# Editing a minibinder against a bacterial NAD(+) kinase

The target is NAD(+) kinase from a Dehalococcoidia bacterium, possibly a single domain of it: MLEAELCPPHQEHEPPRIFYALNDVVVARGAIARVIYVEASIDGEALTTYKADGAIVATATGSTGYSLAAGGPILHPQAEEFLLLPILPHLSSAYPLVLPPTVVVKLRISTVHQATLSIDGHINLPLASGATIAIKHSSNRTRFLRIHPETSFYGSLEQKLKGKQ

The starting design is an 88-residue minibinder: QLSRNSYMSIKKGDNELQINSADEKGLYWQIFIKVEGEQVPIIIIADSEKLGDRVLKVSNKFIKIFEKDVSKEDVEDFIEELEEIQNN

Predicted structure:
């Protein structure tokens, strides 16, 4: 699981907004078709600036989702490593990276138009130019609660037998 | 005070509460709690709008406790109350 800390531009004196991702943290251009610039650093050391549709940071579990469609590798579900890769990079030399669970990835966004932060495809937020997101492997014991009507064994079995998605 | 599709952050001394409600239906929640030095991140997926309303109600009750005087036991009670929503 990843922890993501969002710092909007010009709000450094406020506490960062904290998110948790089971699968991925995605920064992407908005609906207007322009590339964005994503300055990436690892543990404070500058890595590169992506000129792309966006960037993905994904868990091993998330490596089969949007990361895969963007050209990332499949990671074993038990892997502690996580991924950093661009989405449709303007320069084809930008490659996916497999990162150890101990590093912090920092993304700084530069865009003419509004960009978007997406967490697990559920949380979607606008991002202004100059926003930063710090992403690391979460060491905290996350409580995951799925709240649903009473679930019967036979209801779950029916879905498996039908091959429902 | 808390509504669907909203964000709330409360800091009181070393204690901190952040609540993210991701949609108008209250189907996806992220809650971060820091109390007495212990950090408790919670991710909630509610399968219906009715269950999302229950999450909202329980969360608003906890916000009032947090603003007054919160303990680890209050955090545990909050988590148990959220889990009881699953059991109807």
């Amino acid at each position: 699981m990843l922890e993501a800390e969002l710092c909007p531009p010009h709000q450094e004196h406020e506490p960062p907004r904290i998110f948790y991702a089971l699968n991925d943290v995605v920064v992407a251009r908005g609906a207007i078709a322009r590339v964005i610039y994503v300055e990436a650093s690892i543990d404070g050391e500058a890595l590169t600036t992506y000129k792309a549709d966006g960037a993905i940071v994904a868990t091993a579990t998330g490596s089969t989702g949007y990361s895969l469609a963007a050209g990332g590798p499949i990671l074993h579900p038990q892997a502690e490593e996580f991924l950093l890769l661009p989405i449709l990079p303007h320069l084809s030399s930008a490659y996916p990276l497999v990162l150890p669970p101990t590093v912090v990835v920092k993304l700084r966004i530069s865009t003419v138009h509004q960009a978007t932060l997406s967490i697990d495809g559920h949380i979607n937020l606008p991002l202004a130019s100059g926003a930063t997101i710090a992403i690391k492997h979460s060491s905290n014991r996350t409580r995951f609660l799925r709240i649903h009507p009473e679930t019967s064994f036979y209801g779950s079995l029916e879905q498996k037998l039908k091959g429902k998605q | 005070q808390l509504s669907r599709n909203s964000y709330m952050s409360i800091k009181k001394g070393d204690n901190e509460l952040q609540i993210n409600s991701a949609d108008e239906k209250g189907l996806y929640w992220q809650i971060f709690i820091k109390v007495e030095g212990e950090q408790v991140p919670i991710i909630i997926i509610a399968d219906s709008e009715k269950l999302g309303d229950r999450v909202l109600k329980v969360s608003n009750k906890f916000i009032k406790i947090f603003e007054k005087d919160v303990s680890k036991e209050d955090v545990e009670d909050f988590i148990e109350e959220l889990e009881e929503i699953q059991n109807n």

The site includes the target's strand residues R17 to Y20 and R143 to I147, their flanking loops, and the nearby I119, D120, H122 and I123. It mixes hydrophobic and charged side chains.

All structures and outcomes here are computed, and none has been confirmed by experiment. Each candidate is built on the incumbent, the best design so far, and compared with it. The first incumbent is the starting design, which cannot be placed reliably on the target.

## Candidate 1: Q18E

Q18E gives predicted affinity level with the start. The edit swaps an amide for a similarly sized acid in the binder's second strand. Neither version docks convincingly, so there are no contacts to compare, and Q18 stays.

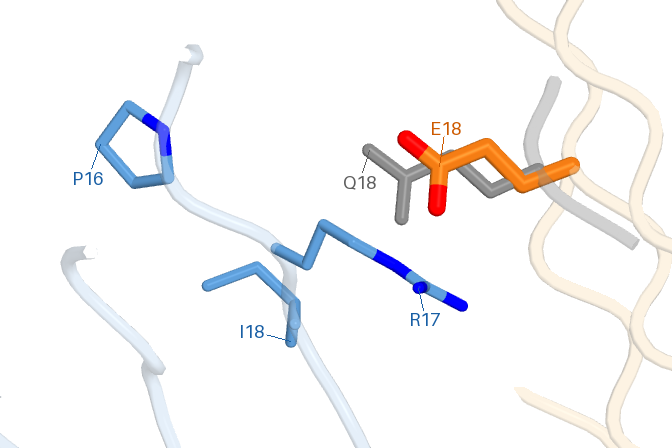
Q18E near target P16, R17 and I18, with the old side chain gray, the new one orange and the target's residues blue. Throughout, dashed lines are the polar contacts of just the one model drawn; the description keeps to bonds found in a majority of the models.

## Candidate 2: E16D/F32Y/I44H

E16D/F32Y/I44H is a probable wash in the model. It shortens an acid in the binder's second strand, adds a hydroxyl in the third and puts a polar ring in the fourth. The placement remains uncertain, and the edits are dropped.

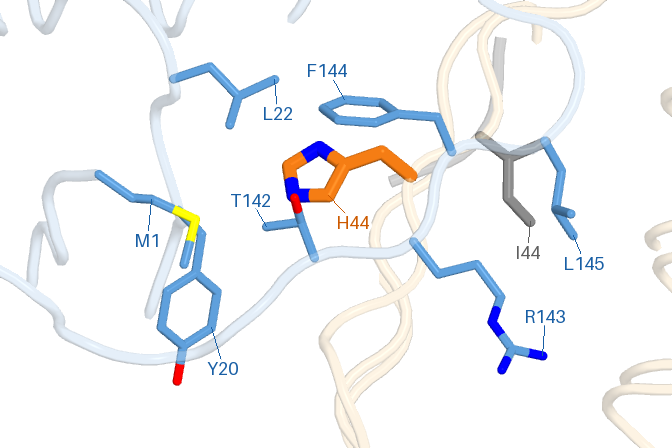
I44H with target Y20, L22 and T142 to L145.

## Candidate 3: N20Q

The predicted binding outlook for N20Q is strongly positive. A defined complex appears, in which binder Q20, on the second strand, hydrogen-bonds to target R17 and the backbone of I18 while resting against F19. Glutamine carries the same amide as asparagine, one methylene farther out, and that reach plausibly lets it meet these partners. This becomes the incumbent.

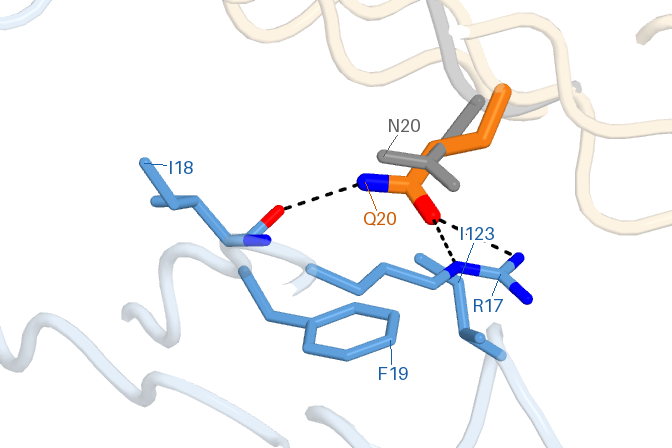
N20Q among target R17, I18, F19 and I123.

## Candidate 4: I45T

With I45T, the binder is predicted to hold the target more tightly. In the binder's fourth strand, I45 lies against target F144 and forms backbone hydrogen bonds with L145 and I147. Threonine, also β-branched and well suited to a strand, keeps those bonds but gives up the F144 contact. Binder D47 also loses its contact with target I147. These losses do not explain the gain, but T45 is carried forward.

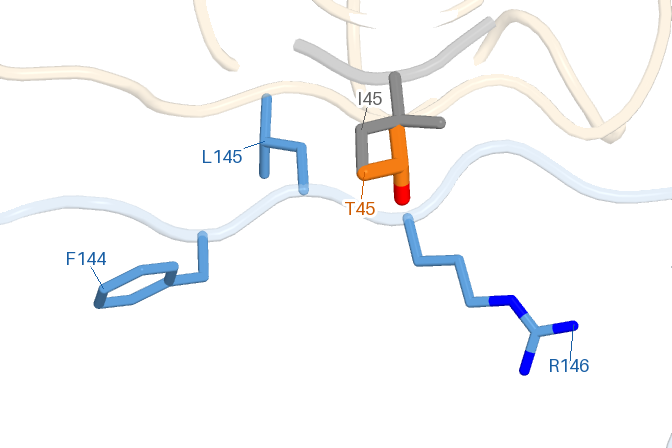
I45T beside target F144, L145 and R146.

## Candidate 5: A22G/F32S/Q86N

A22G/F32S/Q86N makes the binder a better one by prediction. On the binder's second helix, Q86 only grazes the target around R146 to H148, whereas N86 hydrogen-bonds to the backbone of R146 and H148 and leans on H148. In the third strand, F32 covers target I18 and Y20; S32 stays against Y20 and adds a hydrogen bond to it. In a loop, G22 largely gives up alanine's contact with target I123.

Elsewhere, binder Q20 reaches target I123, and binder Q39 bonds to target Y20 as binder I43 leaves it. The new hydrogen bonds may account for the gain, though no single edit can be credited. All three join the incumbent.

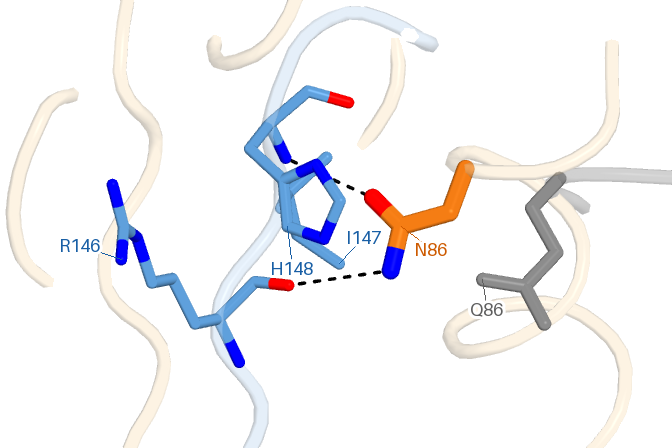
Q86N next to target R146, I147 and H148.

## Candidate 6: L51D

L51D leaves predicted affinity about where it was. On the binder's first helix, L51 touches target I147, H148 and P149. Aspartate loses P149 but adds a hydrogen bond to H148. Meanwhile binder D47 loses its salt bridge to target R146, its backbone bond to I147 and its contact with H148. Gains and losses may cancel, and L51 is retained.

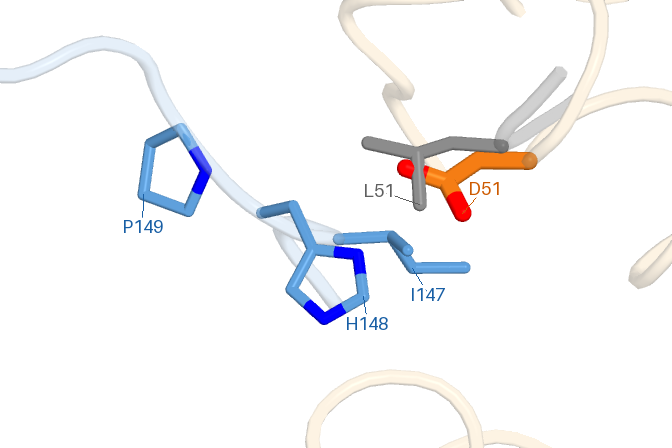
L51D facing target I147, H148 and P149.

## Candidate 7: Q39K

Q39K is another probable wash for modelled binding. Binder Q39, in the fourth strand, hydrogen-bonds to target Y20, while lysine merely brushes E3 and N140. That hydrogen bond therefore seems dispensable. The incumbent is unchanged.

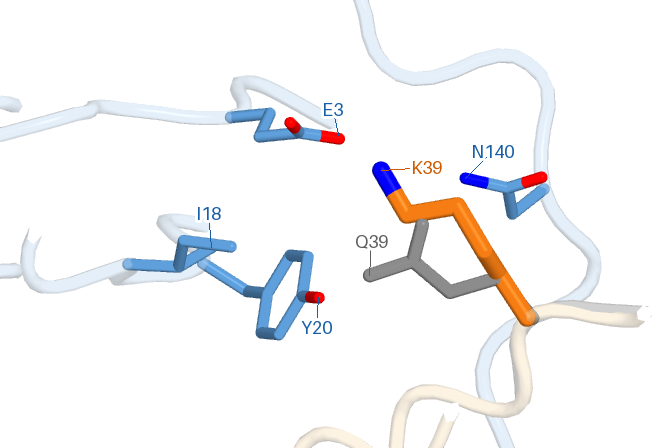
Q39K with target E3, I18, Y20 and N140.

## Candidate 8: S3K/D47G/L51A

The predicted outlook for S3K/D47G/L51A is positive. Binder position 3, in a loop, has no lasting target contact as either residue. G47, just past the fourth strand, keeps the backbone bond to target I147 but sheds aspartate's R146 salt bridge and H148 contact. A51 only skims I147, where leucine spanned I147 to P149.

Fewer contacts do not explain a better result. Glycine might ease the turn out of the strand, but the edits are not separated. All three enter the incumbent.

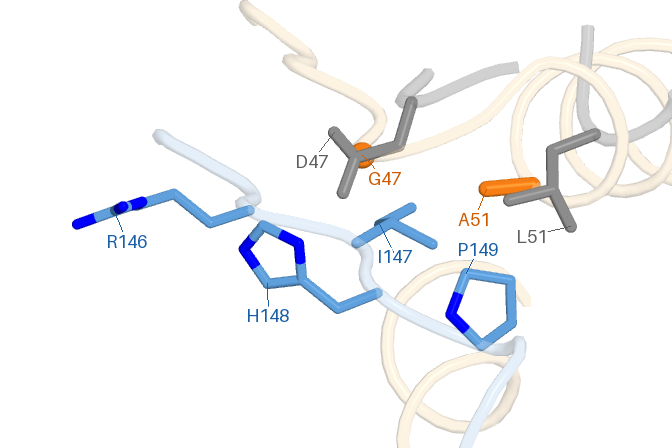
D47G and L51A alongside target R146 to P149.

## Candidate 9: Y7R/Q20V/N86R

With Y7R/Q20V/N86R, the binder is expected to bind far less avidly. The model no longer settles on a placement. In the incumbent, binder Y7 on the first strand lies against target R17, Q20 bonds to R17 and the I18 backbone, and N86 bonds to the backbone of R146 and H148. Valine cannot make side-chain hydrogen bonds, and each new arginine would sit near a target arginine. Any of these could contribute, and none is kept.

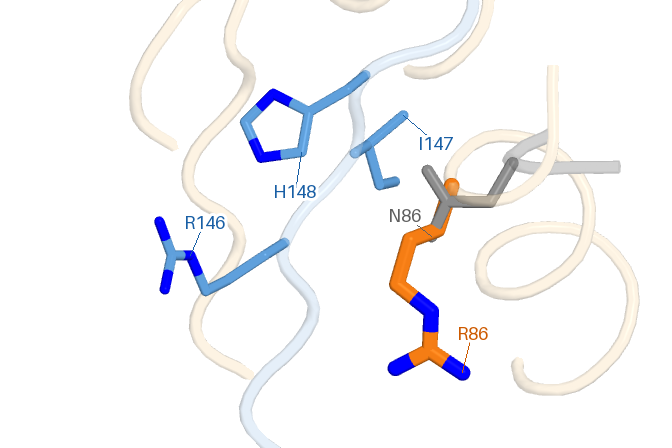
N86R, laid onto the incumbent's pose, near target R146, I147 and H148.

## Candidate 10: I43L

I43L makes the binder bind worse in the prediction. Binder I43, within the fourth strand, touches target T142 and F144 and pairs by backbone with R143 and L145. Leucine keeps the pairing and F144 but trades T142 for M1. A new bond from binder Y28 to target D120 and a contact from binder T45 to F144 do not compensate. Isoleucine's β-branched shape probably suits this spot better, and it stays.

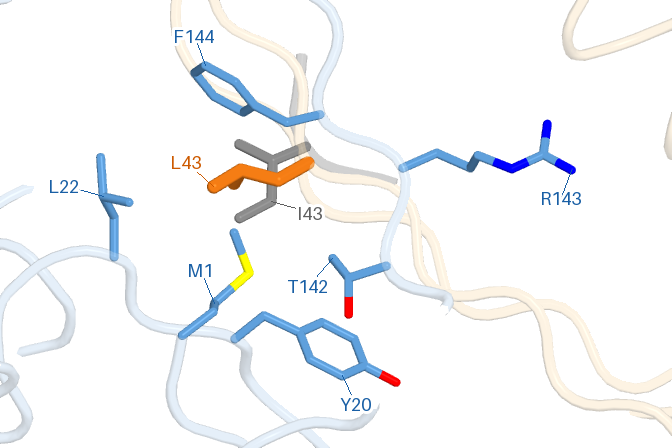
I43L with target M1, Y20, T142 and F144.

## Candidate 11: Y7R/Y28L/A46P

Y7R/Y28L/A46P brings a large loss of predicted affinity. No dependable complex remains. Besides replacing the ring that meets target R17, the edits remove the ring of binder Y28, which rests on target H122 and I123 from the third strand. Binder A46 hardly meets target I147, but a proline there could distort the end of the fourth strand. The causes cannot be separated, and the incumbent stands.

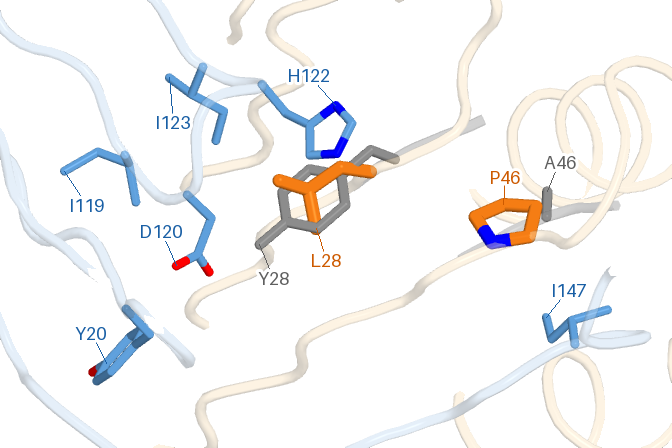
Y28L and A46P with target Y20, H122, I123 and I147.

## Candidate 12: Y28N/I43W/L82Y

Y28N/I43W/L82Y is a probable severe impairment of modelled binding. The docking again becomes uncertain. N28 offers less surface to target H122 and I123, and W43 adds bulk where isoleucine meets target T142 and F144. On the second helix, Y82 replaces a leucine nestled against target L145. Lost contact and crowding are both plausible, and the set is discarded.

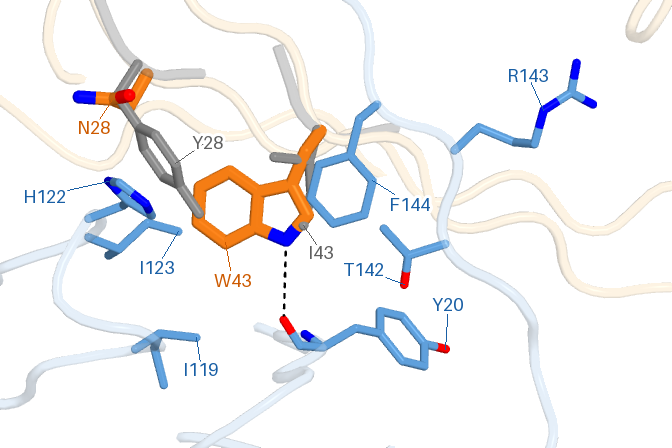
I43W and Y28N with target H122, I123, T142 and F144.

## Candidate 13: I43W

The predicted outlook for I43W alone is strongly negative. The complex still forms, with binder W43 paired by backbone to target R143 and L145 and touching F144. As with leucine, the T142 contact is gone. The position appears to need isoleucine's particular shape, and this edit could account for much of the previous candidate's loss. I43 remains.

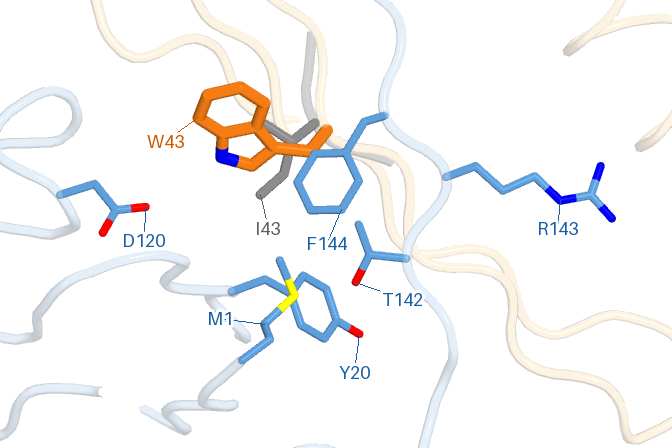
I43W near target Y20, T142, R143 and F144.

## Candidate 14: Y7F/P41F/N86M

With Y7F/P41F/N86M, the binder is predicted to bind much more weakly. Its position on the target is unresolved. Binder P41, in the fourth strand, normally tucks against target Y20, N140 and T142 and makes a backbone bond to R143, so a phenyl ring may not fit. M86 lacks the amide that bonds to the target's backbone, and F7 lacks tyrosine's hydroxyl. Their separate effects are unknown, and none is adopted.

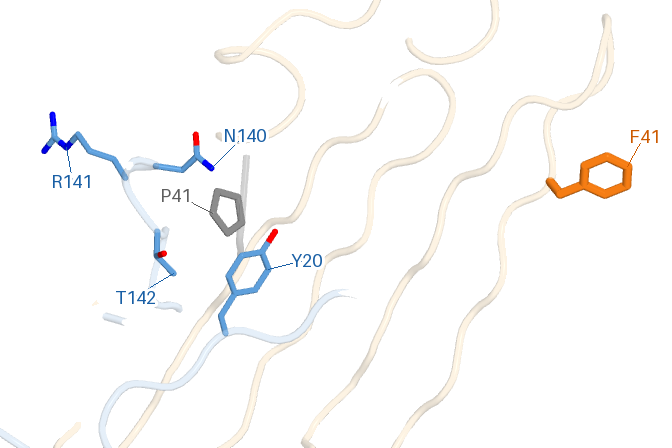
P41F, overlaid on the incumbent's pose, with target Y20, N140, R141 and T142.

## Candidate 15: Y28F/P41Y/I85F

Y28F/P41Y/I85F makes the binder far worse by prediction. There is no trustworthy placement to inspect. F28 keeps a ring to offer target H122 and I123, while Y41 again enlarges the proline site. F85 enlarges a second-helix residue that sits against target I147. Crowding at either of these last two is possible but unproven. The incumbent holds.

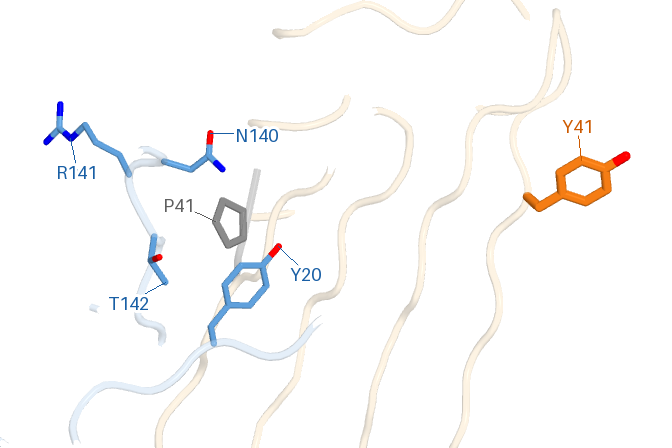
P41Y, superimposed on the incumbent's pose, with target Y20, N140, R141 and T142.

## Candidate 16: Y7R

Y7R alone gives a large drop in predicted affinity. Binder R7 still lies against target R17, but now brings a positive charge close to another. Binder Q18 loses its bond to the target's P16 backbone, and binder I44 loses target I147. New contacts from binder Y28 to target D120, and from binder I43 to target Y20 and L22, do not offset this.

Repulsion is the likely cause, and it may also contribute to the losses in candidates 9 and 11. Y7 is kept.

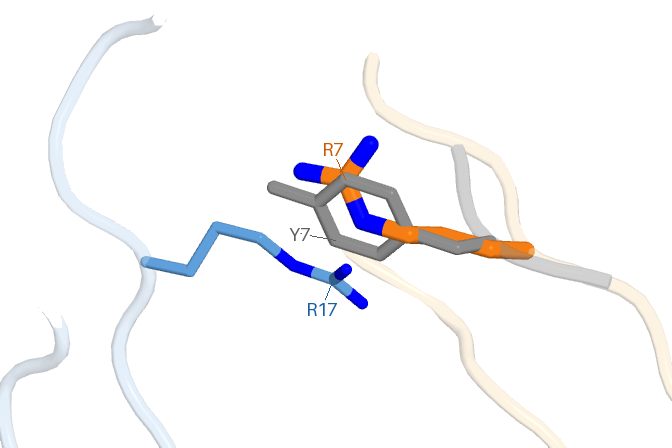
Y7R beside target R17.

## Candidate 17: P41L/K50R/E76M

P41L/K50R/E76M is a probable major impairment in the model. The binder has no clear docked position. Binder K50, on the first helix, makes no steady contact beforehand, and E76, on the second, only grazes target R143. That leaves the replacement of P41, against target Y20, N140 and T142, as the main suspect. Every candidate replacing this proline fares badly, though always with other edits present. These edits are dropped.

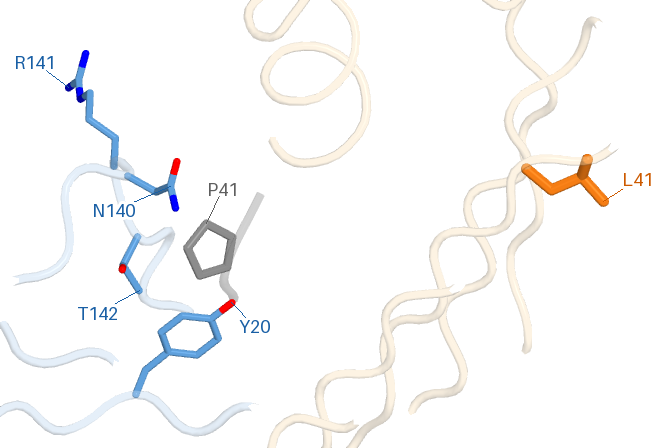
P41L, placed on the incumbent's pose, with target Y20, N140, R141 and T142.

## Candidate 18: I44F

The predicted binding outlook for I44F is negative. In the binder's fourth strand, both side chains lie against target L145 and I147, and the variant adds a bond from binder N86 to the I147 backbone. The contacts alone do not explain the loss, though a flat ring may fit less well between these aliphatic residues. I44 stays.

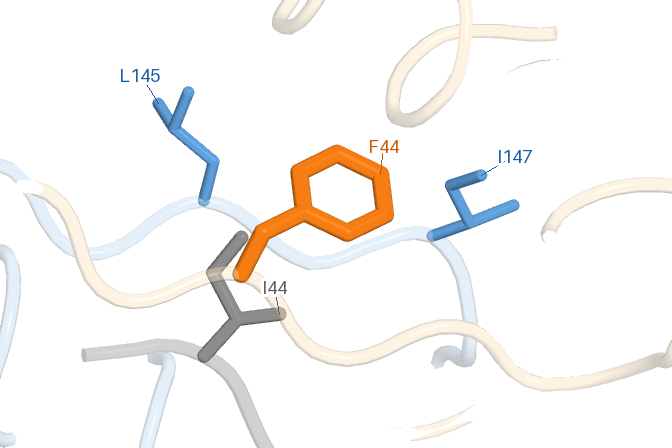
I44F against target L145 and I147.

## The resulting design

The best design is candidate 8, carrying S3K/N20Q/A22G/F32S/I45T/D47G/L51A/Q86N. It has a confidently modelled interface and is predicted to bind far better than the start.

Its sequence is: QLKRNSYMSIKKGDNELQIQSGDEKGLYWQISIKVEGEQVPIIITAGSEKAGDRVLKVSNKFIKIFEKDVSKEDVEDFIEELEEINNN

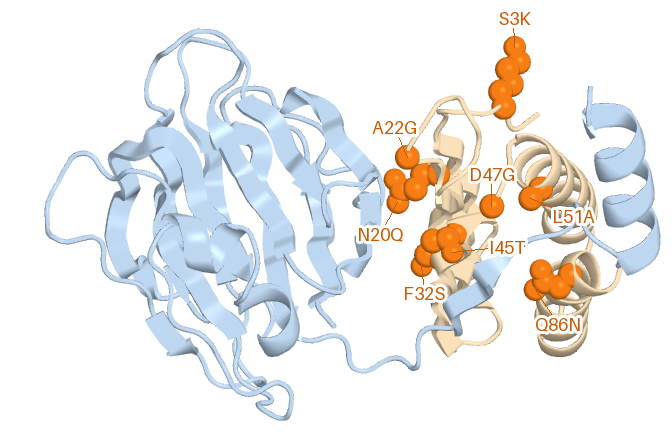
The whole final complex, with the target pale blue, the binder pale orange and the side chains that differ from the start as orange spheres.

## What this target wants from a binder

The predictions favor a binder that pairs a strand with the target's R143 to I147, using the backbone of binder P41, I43, T45 and G47. Isoleucine is preferred to leucine or tryptophan at binder position 43, and to phenylalanine at 44. Threonine is preferred to isoleucine at 45. Compact proline looks safest at 41, although it is never edited alone.

At the target's R17 to F19, the predictions favor glutamine's long, neutral amide at binder position 20, the edit behind the largest gain, and tyrosine over arginine at 7. Binder Q18 bonds to the target's backbone nearby. Binder Y28 covers target H122 and I123, while Q30 and S32 offer polar contacts at target Y20, though their individual worth is untested.

The binder's second helix completes the modelled interface. Its hydrophobic L82 and I85 meet target L145 and I147, I79 and the acidic E83 engage R143, and the short amide of N86 bonds to the backbone of R146 and H148. The side-chain contacts of the binder's Q39, D47 and L51 appear expendable.

The predictions argue against positive charge beside target R17 and against bulkier side chains at the binder's pairing-strand positions 41, 43 and 44. They also caution against judging an edit by contacts alone, since some improvements come with fewer of them.